Side-chain swaps in a minibinder against a Flavobacterium PepSY-like protein

The starting design was a 66-residue minibinder that laid its β-sheet across a helix and the flanking loops of its target, a beta-lactamase-inhibitor-like PepSY-like domain-containing protein from Flavobacterium. All structures and binding outcomes here were computed, with no measurements behind them.

Target sequence: MKKLFLALTILYGASMIGQTEVKSDKEIVPPVAVTIAFQKEFLGKIPIWSKDYEGEDMDHIRYLAKFSTGSSVGLAVYDNNGVLKAYELAIAKEELPKAALNYIQKNYPDQTIREAAKLIDGNNVITYEVGIIKDKKFLDLVFDKKGGFLKVVEKDQ

Starting binder: MYTEPYFVARYDEEKNAYHIVIFDGEKFYYIFQYLEPGYSQKLEIFDSFDDLPEDVKKAVEEELAK

Computed backbone of the complex, before any changes:
């Protein structure tokens, strides 16, 4: 089932988070169960809330919390009952598993890491996503929690 | 400043809403949030604990003492 890929990738999430959304005047208010669940998971963080829709008919509402972790930006995705469906944290490349860095150096030696993120899905599965540009195309490299290569996703316009 | 972050939430049965205080390590965020969506929500930000409304300060102290 490929539903999860409406979750924000490094390119979309990091760029959108780092640009204008930090100071949005059109902040929404999520259900209180979502507000409380966020504080239980991300104690003391103050998010900017937005909403999105997913599912085949776009009939499942999601609540997105964008927040500063101090030195970085996090994005947490909740359903309307306060269940965490995904969490994406922007990280420095030095925080990537060594095996992922080694893979990138070996297979993409001339490419600069543009963005890196840690992703935790609703089943607590950890992955790392790394953004590079090759041949004018943005590639999203995906690694498991140990830094083993999983896949590359080409982002098209 | 040296205090760890915390949050407290207290349900207000009369208004069917939560009083939520979040301390992020620096500032206090007071949120009054109805359970039902669509109602106005209020967020007030305070630089210190002493600046919180008196009834909010008392509630925070009670919840933290548990």

Along the helix, binder Y18 rested against target V32 and I36, while binder F7 met target Q39, K40 and, just beyond, L43. Binder Q33 hydrogen-bonded to target T35 and the backbone of target P30, and shared target V32 with binder L35. Nearby, binder Q41 touched target V29. At the other end, binder I22 lay against target Q39, G44 and I46, and binder Y29 against target I46.

Each round changed the baseline, meaning the best design so far, and was compared with it. Residues below belong to the binder unless marked as the target's.

In round 1, F7→R made predicted binding much weaker. The phenyl ring on the first strand had lain against target Q39, K40 and L43, and with arginine no reliable complex emerged. A positive charge was probably ill suited to a spot beside a leucine and a lysine.

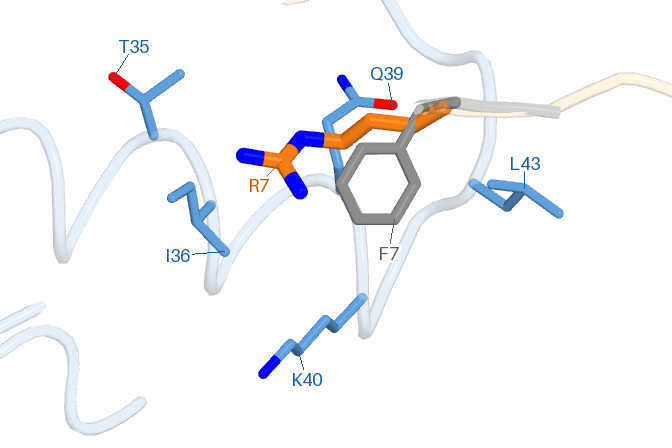
F7→R laid onto the earlier pose, with the old side chain gray, the new one orange and target residues, including Q39, K40 and L43, blue. These views use one predicted model apiece and draw its polar contacts as dashes; a bond that most other predictions lack is treated as absent in the text.

When Y6→F and Q41→P were introduced into the baseline in round 2, modelled binding declined. Y6 had grazed target L43 and Q41 had touched target V29, but the variant could not be placed with confidence. Proline may have constrained its loop, although this round alone could not separate the swaps.

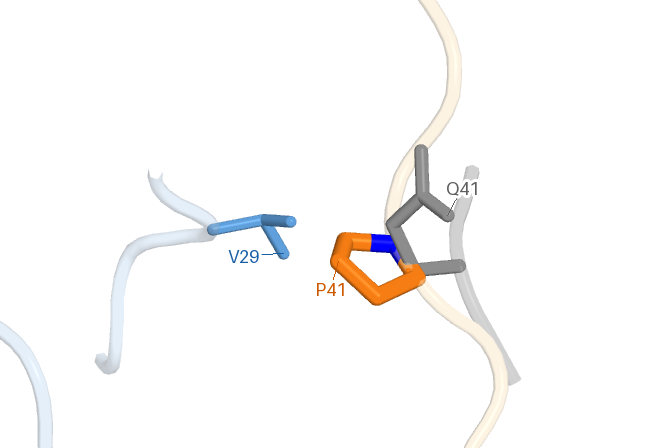
Q41→P laid onto the earlier pose, beside target V29.

Introducing F7→Y in round 3 lowered the binder's predicted affinity and left its position uncertain. Tyrosine kept the ring that had met target Q39, K40 and L43, adding only a hydroxyl. Burying such a group without a hydrogen-bond partner is costly, which may have been the trouble.

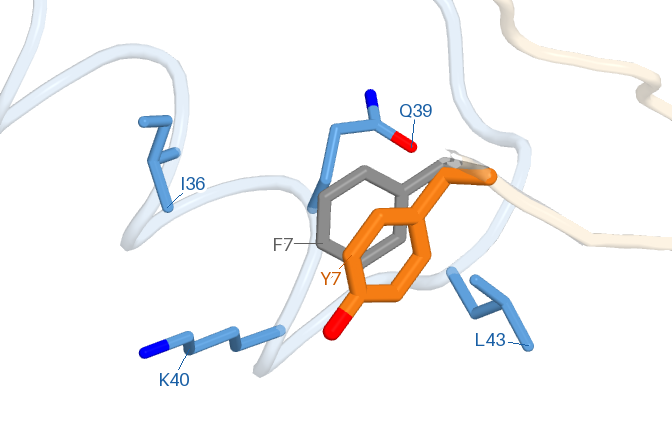
F7→Y laid onto the earlier pose, with target I36, Q39, K40 and L43.

In round 4, Y6→F alone left the binder's computed hold tighter, and the variant became the baseline. With or without its hydroxyl, this first-strand ring only brushed target L43. However, the binder shifted, and F7 traded target K40 for the more hydrophobic I36, so the benefit may have been indirect. The result also pointed to proline as the liability in round 2.

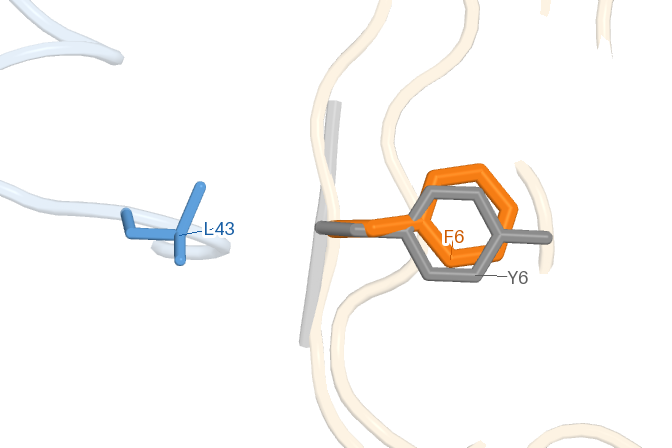
Y6→F near target L43, with the old binder laid onto the new pose.

After S40→L in round 5, the binder was predicted to hold on far more loosely than the baseline. This loop serine had no lasting contact with the target, and the leucine variant had no dependable placement, so contacts did not explain the loss.

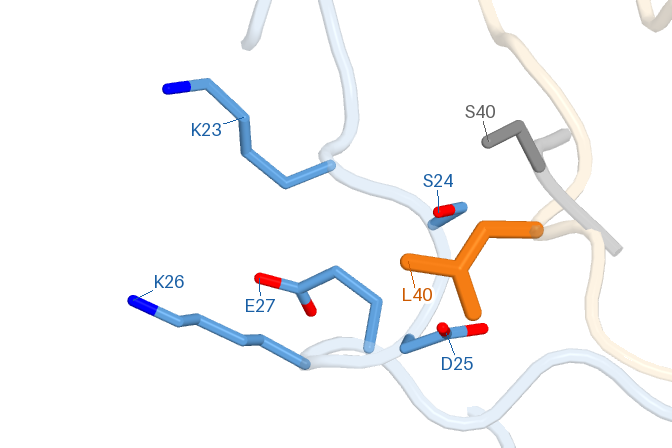
S40→L on the earlier pose, with target K23 through E27.

Following F6→I and F7→Y in round 6, the binder was expected to bind much more weakly. F6 had skimmed target L43 while F7 lay on target I36 and Q39, and no convincing arrangement replaced that one. Tyrosine had already fared poorly at position 7, but the share of each swap was unknown.

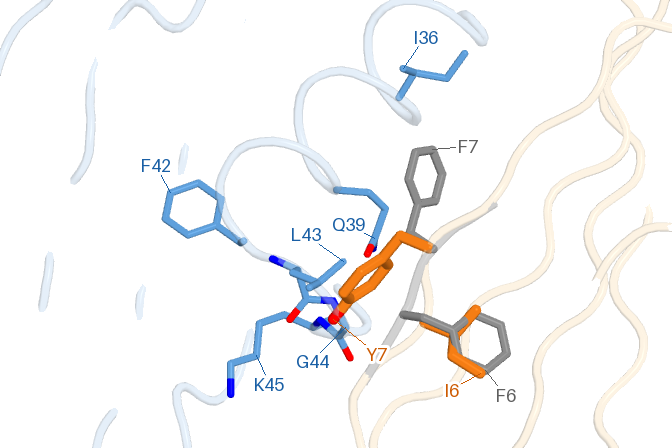
F6→I and F7→Y on the earlier pose, with target residues including I36, Q39 and L43.

In round 7, G38→N made computed binding far weaker, and the complex became uncertain. G38 had no stable target contact to lose. Glycine allows backbone angles that most residues resist, so the loop may have depended on that freedom.

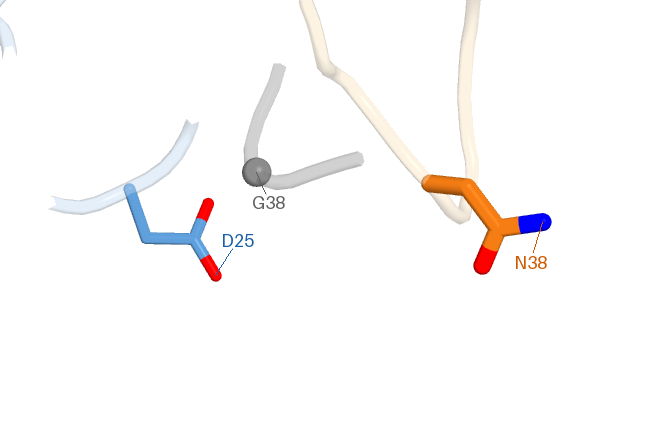
G38→N on the earlier pose, with target D25.

When E44→Y entered the baseline in round 8, predicted binding declined sharply. The fourth-strand glutamate had not steadily engaged the target, and the tyrosine variant gave no trustworthy complex, leaving the cause unclear.

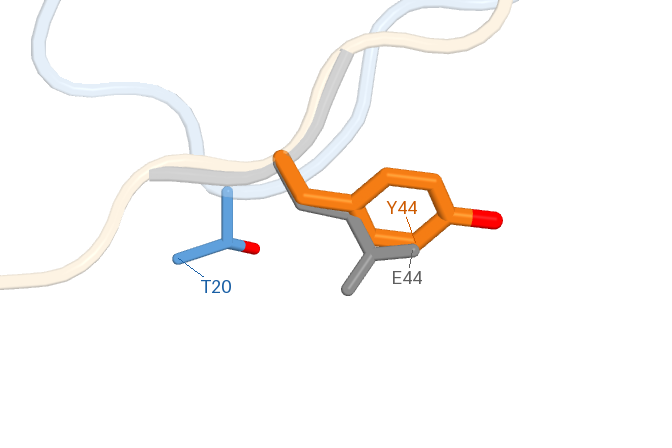
E44→Y on the earlier pose, with target T20.

Introducing Q33→L and G38→K in round 9 greatly lowered modelled affinity, and no clear binding mode remained. Leucine's side chain could not make the hydrogen bonds that Q33 had offered from the third strand to target P30 and T35. Yet replacing G38 had been costly by itself in round 7, so either swap could have done the damage.

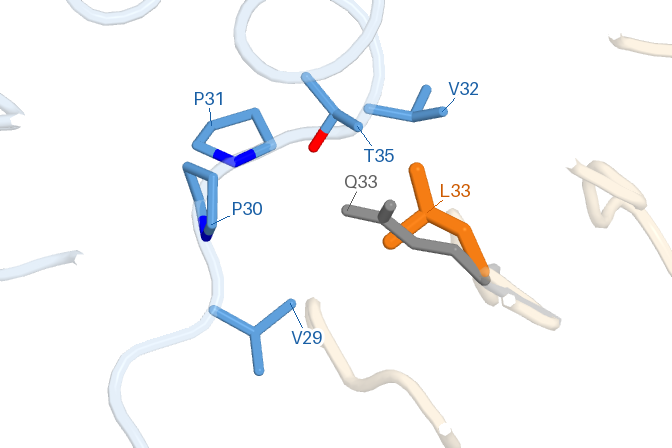
Q33→L on the earlier pose, with target residues including P30, V32 and T35.

In round 10, Q41→H left the predicted hold much looser. Glutamine had reached from its loop to target V29, whereas the histidine variant could not be reliably positioned. Together with the proline result, this suggested that the site suited a flexible amide better than a ring.

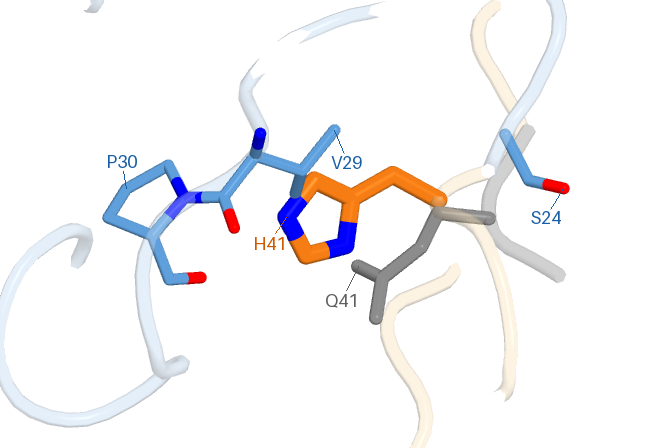
Q41→H on the earlier pose, with target S24, V29 and P30.

After P5→L and Y34→I in round 11, the modelled binder held on far more loosely than the baseline. L5 settled against target L43, where proline had only grazed target L43 and G44, but I34 lost tyrosine's light touch on target V32. The binder also moved, and Y18 parted from target I36. A new contact at the edge apparently did not repay losses along the helix, though neither swap was tested alone.

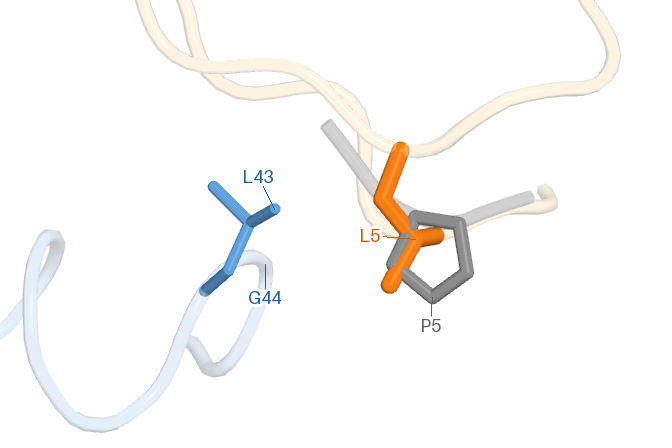
P5→L with target L43 and G44.

Following D24→A in round 12, the binder was predicted to bind much more weakly, with no well-defined complex. The loop aspartate had only skimmed target G44 and I46, too little contact to explain so large a drop.

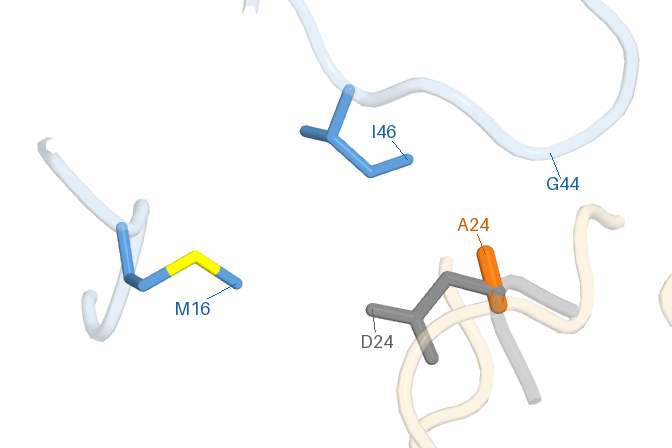
D24→A on the earlier pose, with target M16, G44 and I46.

In round 13, L43→I in the binder made predicted binding stronger and was carried forward. On the fourth strand, leucine had found no steady partner, whereas isoleucine met target I46. The binder shifted as well: F7 regained target K40, Y29 reached target G44, and I22 left target G44 and I46 for target L43. Isoleucine branches close to the backbone and suits β-strands, which may have helped present a hydrophobic surface to this target loop.

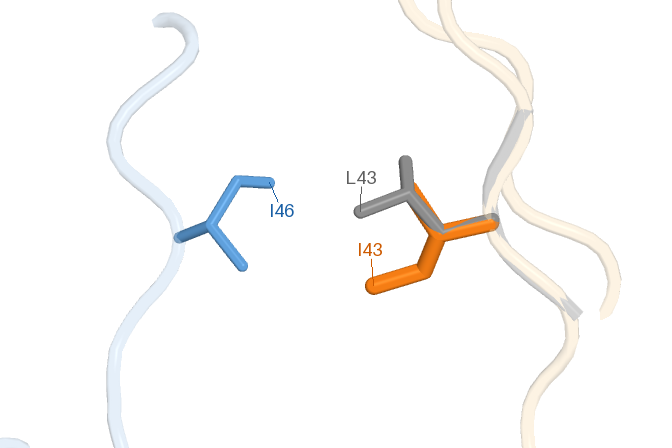
Binder L43→I beside target I46, with the old binder laid onto the new pose.

When I22→T and L35→A were introduced in round 14, computed binding improved, and both joined the baseline. On the second strand, T22 kept isoleucine's contacts with target Q39 and L43 and added a hydrogen bond to the backbone of target G44. A35 only brushed target V32, where leucine had rested. Elsewhere, I20 gained target I36 and Q39, and D24 gained target G44, while F7 lost target I36 and Q33 lost a contact with target V29. The new hydrogen bond was a plausible contributor, but the gain belonged to the pair.

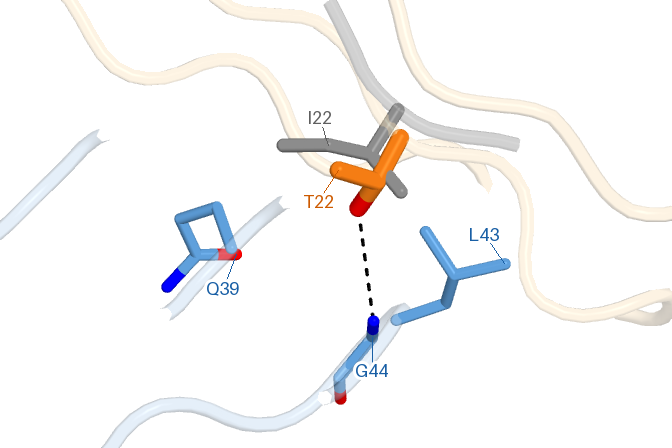
I22→T with target Q39, L43 and G44.

Introducing F6→H and F7→I in round 15 lowered predicted affinity. H6 stayed marginal to target L43, while I7 kept target Q39 and K40 and added target L43. A9 reached target I36, Q33 regained target V29, and T22 hydrogen-bonded to target Q39. However, I20 and T22 no longer nestled against that glutamine, and D24 left target G44. The new contacts seemingly did not make up for the lost packing, whichever swap was responsible.

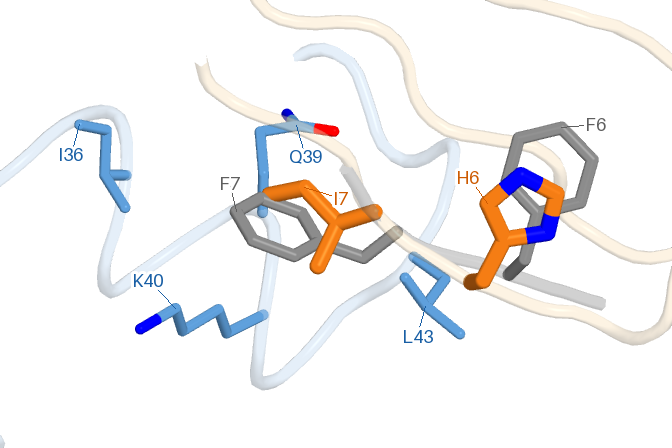
F6→H and F7→I with target I36, Q39, K40 and L43.

In round 16, D24→I and Y39→M left the computed hold about as it was, and neither was kept. I24 leaned on target L43 instead of G44, and M39, like tyrosine, hardly reached target V29. I31 gained target T35, but Q41 lost a hydrogen bond to it, and T22 lost its packing against target Q39. Gains and losses may have cancelled. Despite the alanine result, aspartate was not essential at position 24 in this setting.

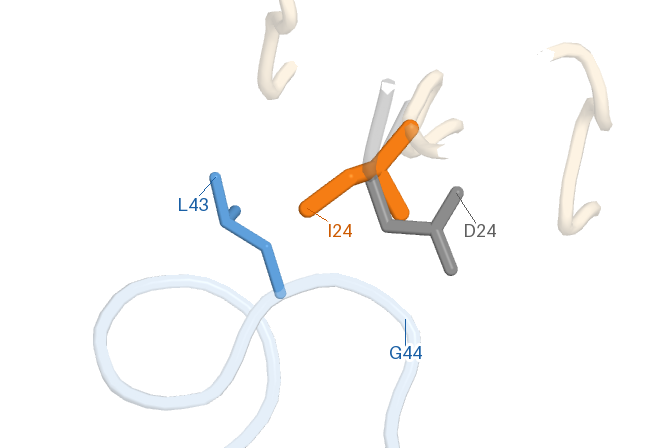
D24→I with target L43 and G44.

After F7→Y and I20→N in round 17, the binder was expected to hold on far more loosely, and its placement was unresolved. F7 had covered target Q39 and K40, and I20 target I36 and Q39. Both swaps added polar groups to a hydrophobic patch facing the helix, probably making it costlier to bury.

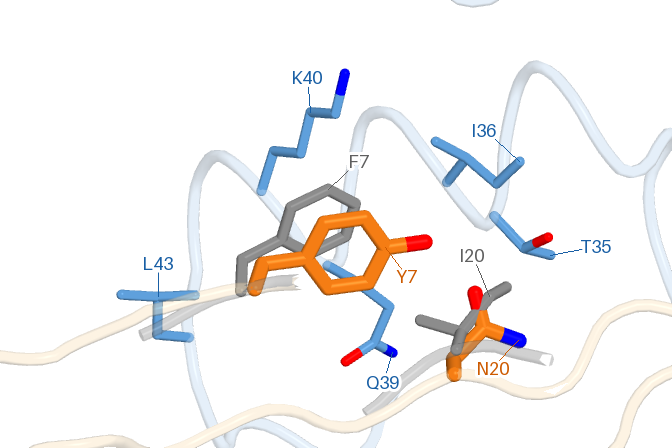
F7→Y and I20→N on the earlier pose, with target residues including I36, Q39 and K40.

Following T22→F in round 18, the binder was predicted to bind more weakly. The ring still met target Q39 and L43 but could not hydrogen-bond to target G44. I20 lost target Q39, although F7 gained target I36 and L43. This single swap suggested that a small hydrogen-bonding side chain served position 22 better than hydrophobic bulk.

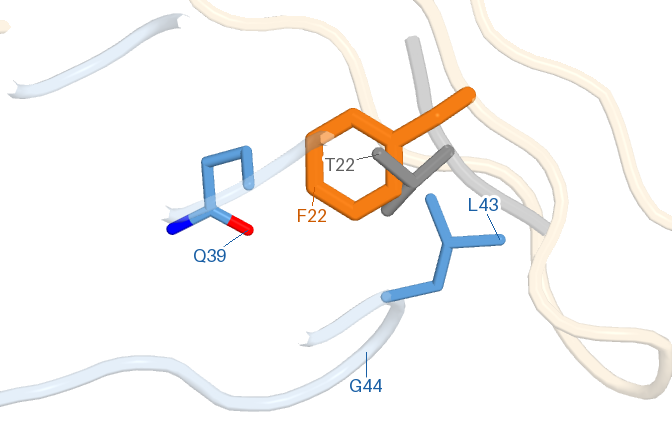
T22→F with target Q39, L43 and G44.

In round 19, Q33→W made modelled binding far weaker, and no credible complex formed. Glutamine had fitted against target V32 while bridging target T35 and the P30 backbone. Tryptophan, like leucine before it, lacked the amide that probably made this bridge possible.

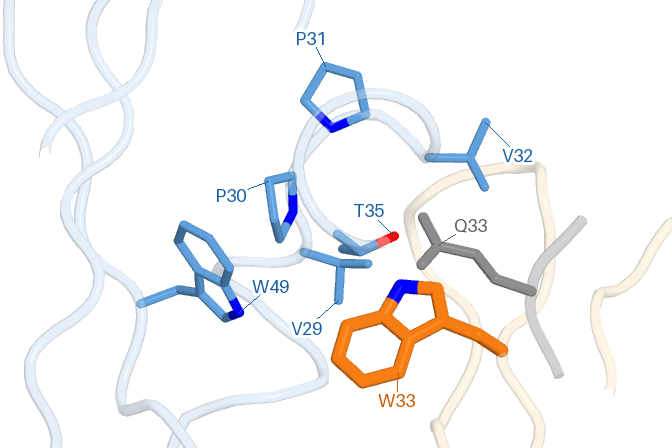
Q33→W on the earlier pose, with target residues including P30, V32 and T35.

The best design overall came from round 14 and carried Y6→F, I22→T, L35→A and L43→I. Its interface was confidently modelled, and its predicted binding was far stronger than that of the start.

Final binder: MYTEPFFVARYDEEKNAYHIVTFDGEKFYYIFQYAEPGYSQKIEIFDSFDDLPEDVKKAVEEELAK

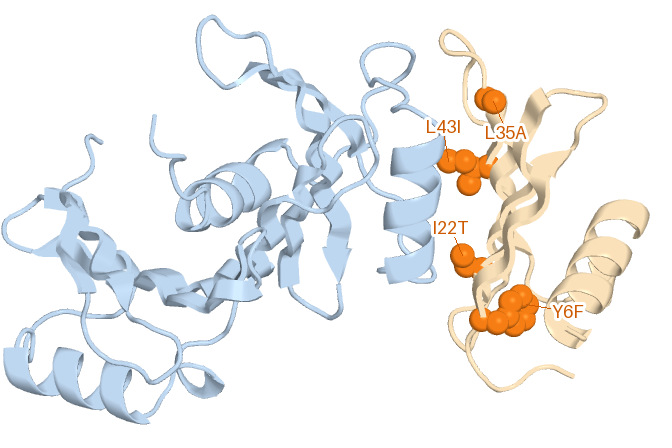
The final complex, with the target pale blue, the binder pale orange and side chains that differ from the start as orange spheres.

Against this target, the predictions favored a largely hydrophobic sheet over the helix: Y18 on target V32 and I36, I20 on target I36 and Q39, I31 on target Q39, and F7 on target Q39 and K40. They favored polar side chains at either end, with Q33 bonding to target T35 and the P30 backbone, Q41 to target T35, and a small T22, which arrived together with A35, to the backbone of target G44. Y29 and I43 supplied hydrophobic cover for target I46, and phenylalanine was preferred to tyrosine at position 6.

The predictions disfavored a positive charge or hydroxyl at position 7, a large ring at 22, and the replacements tried for Q33 and Q41. They also argued for care with D24, G38, S40 and E44, where single swaps were very costly despite little or no direct contact with the target.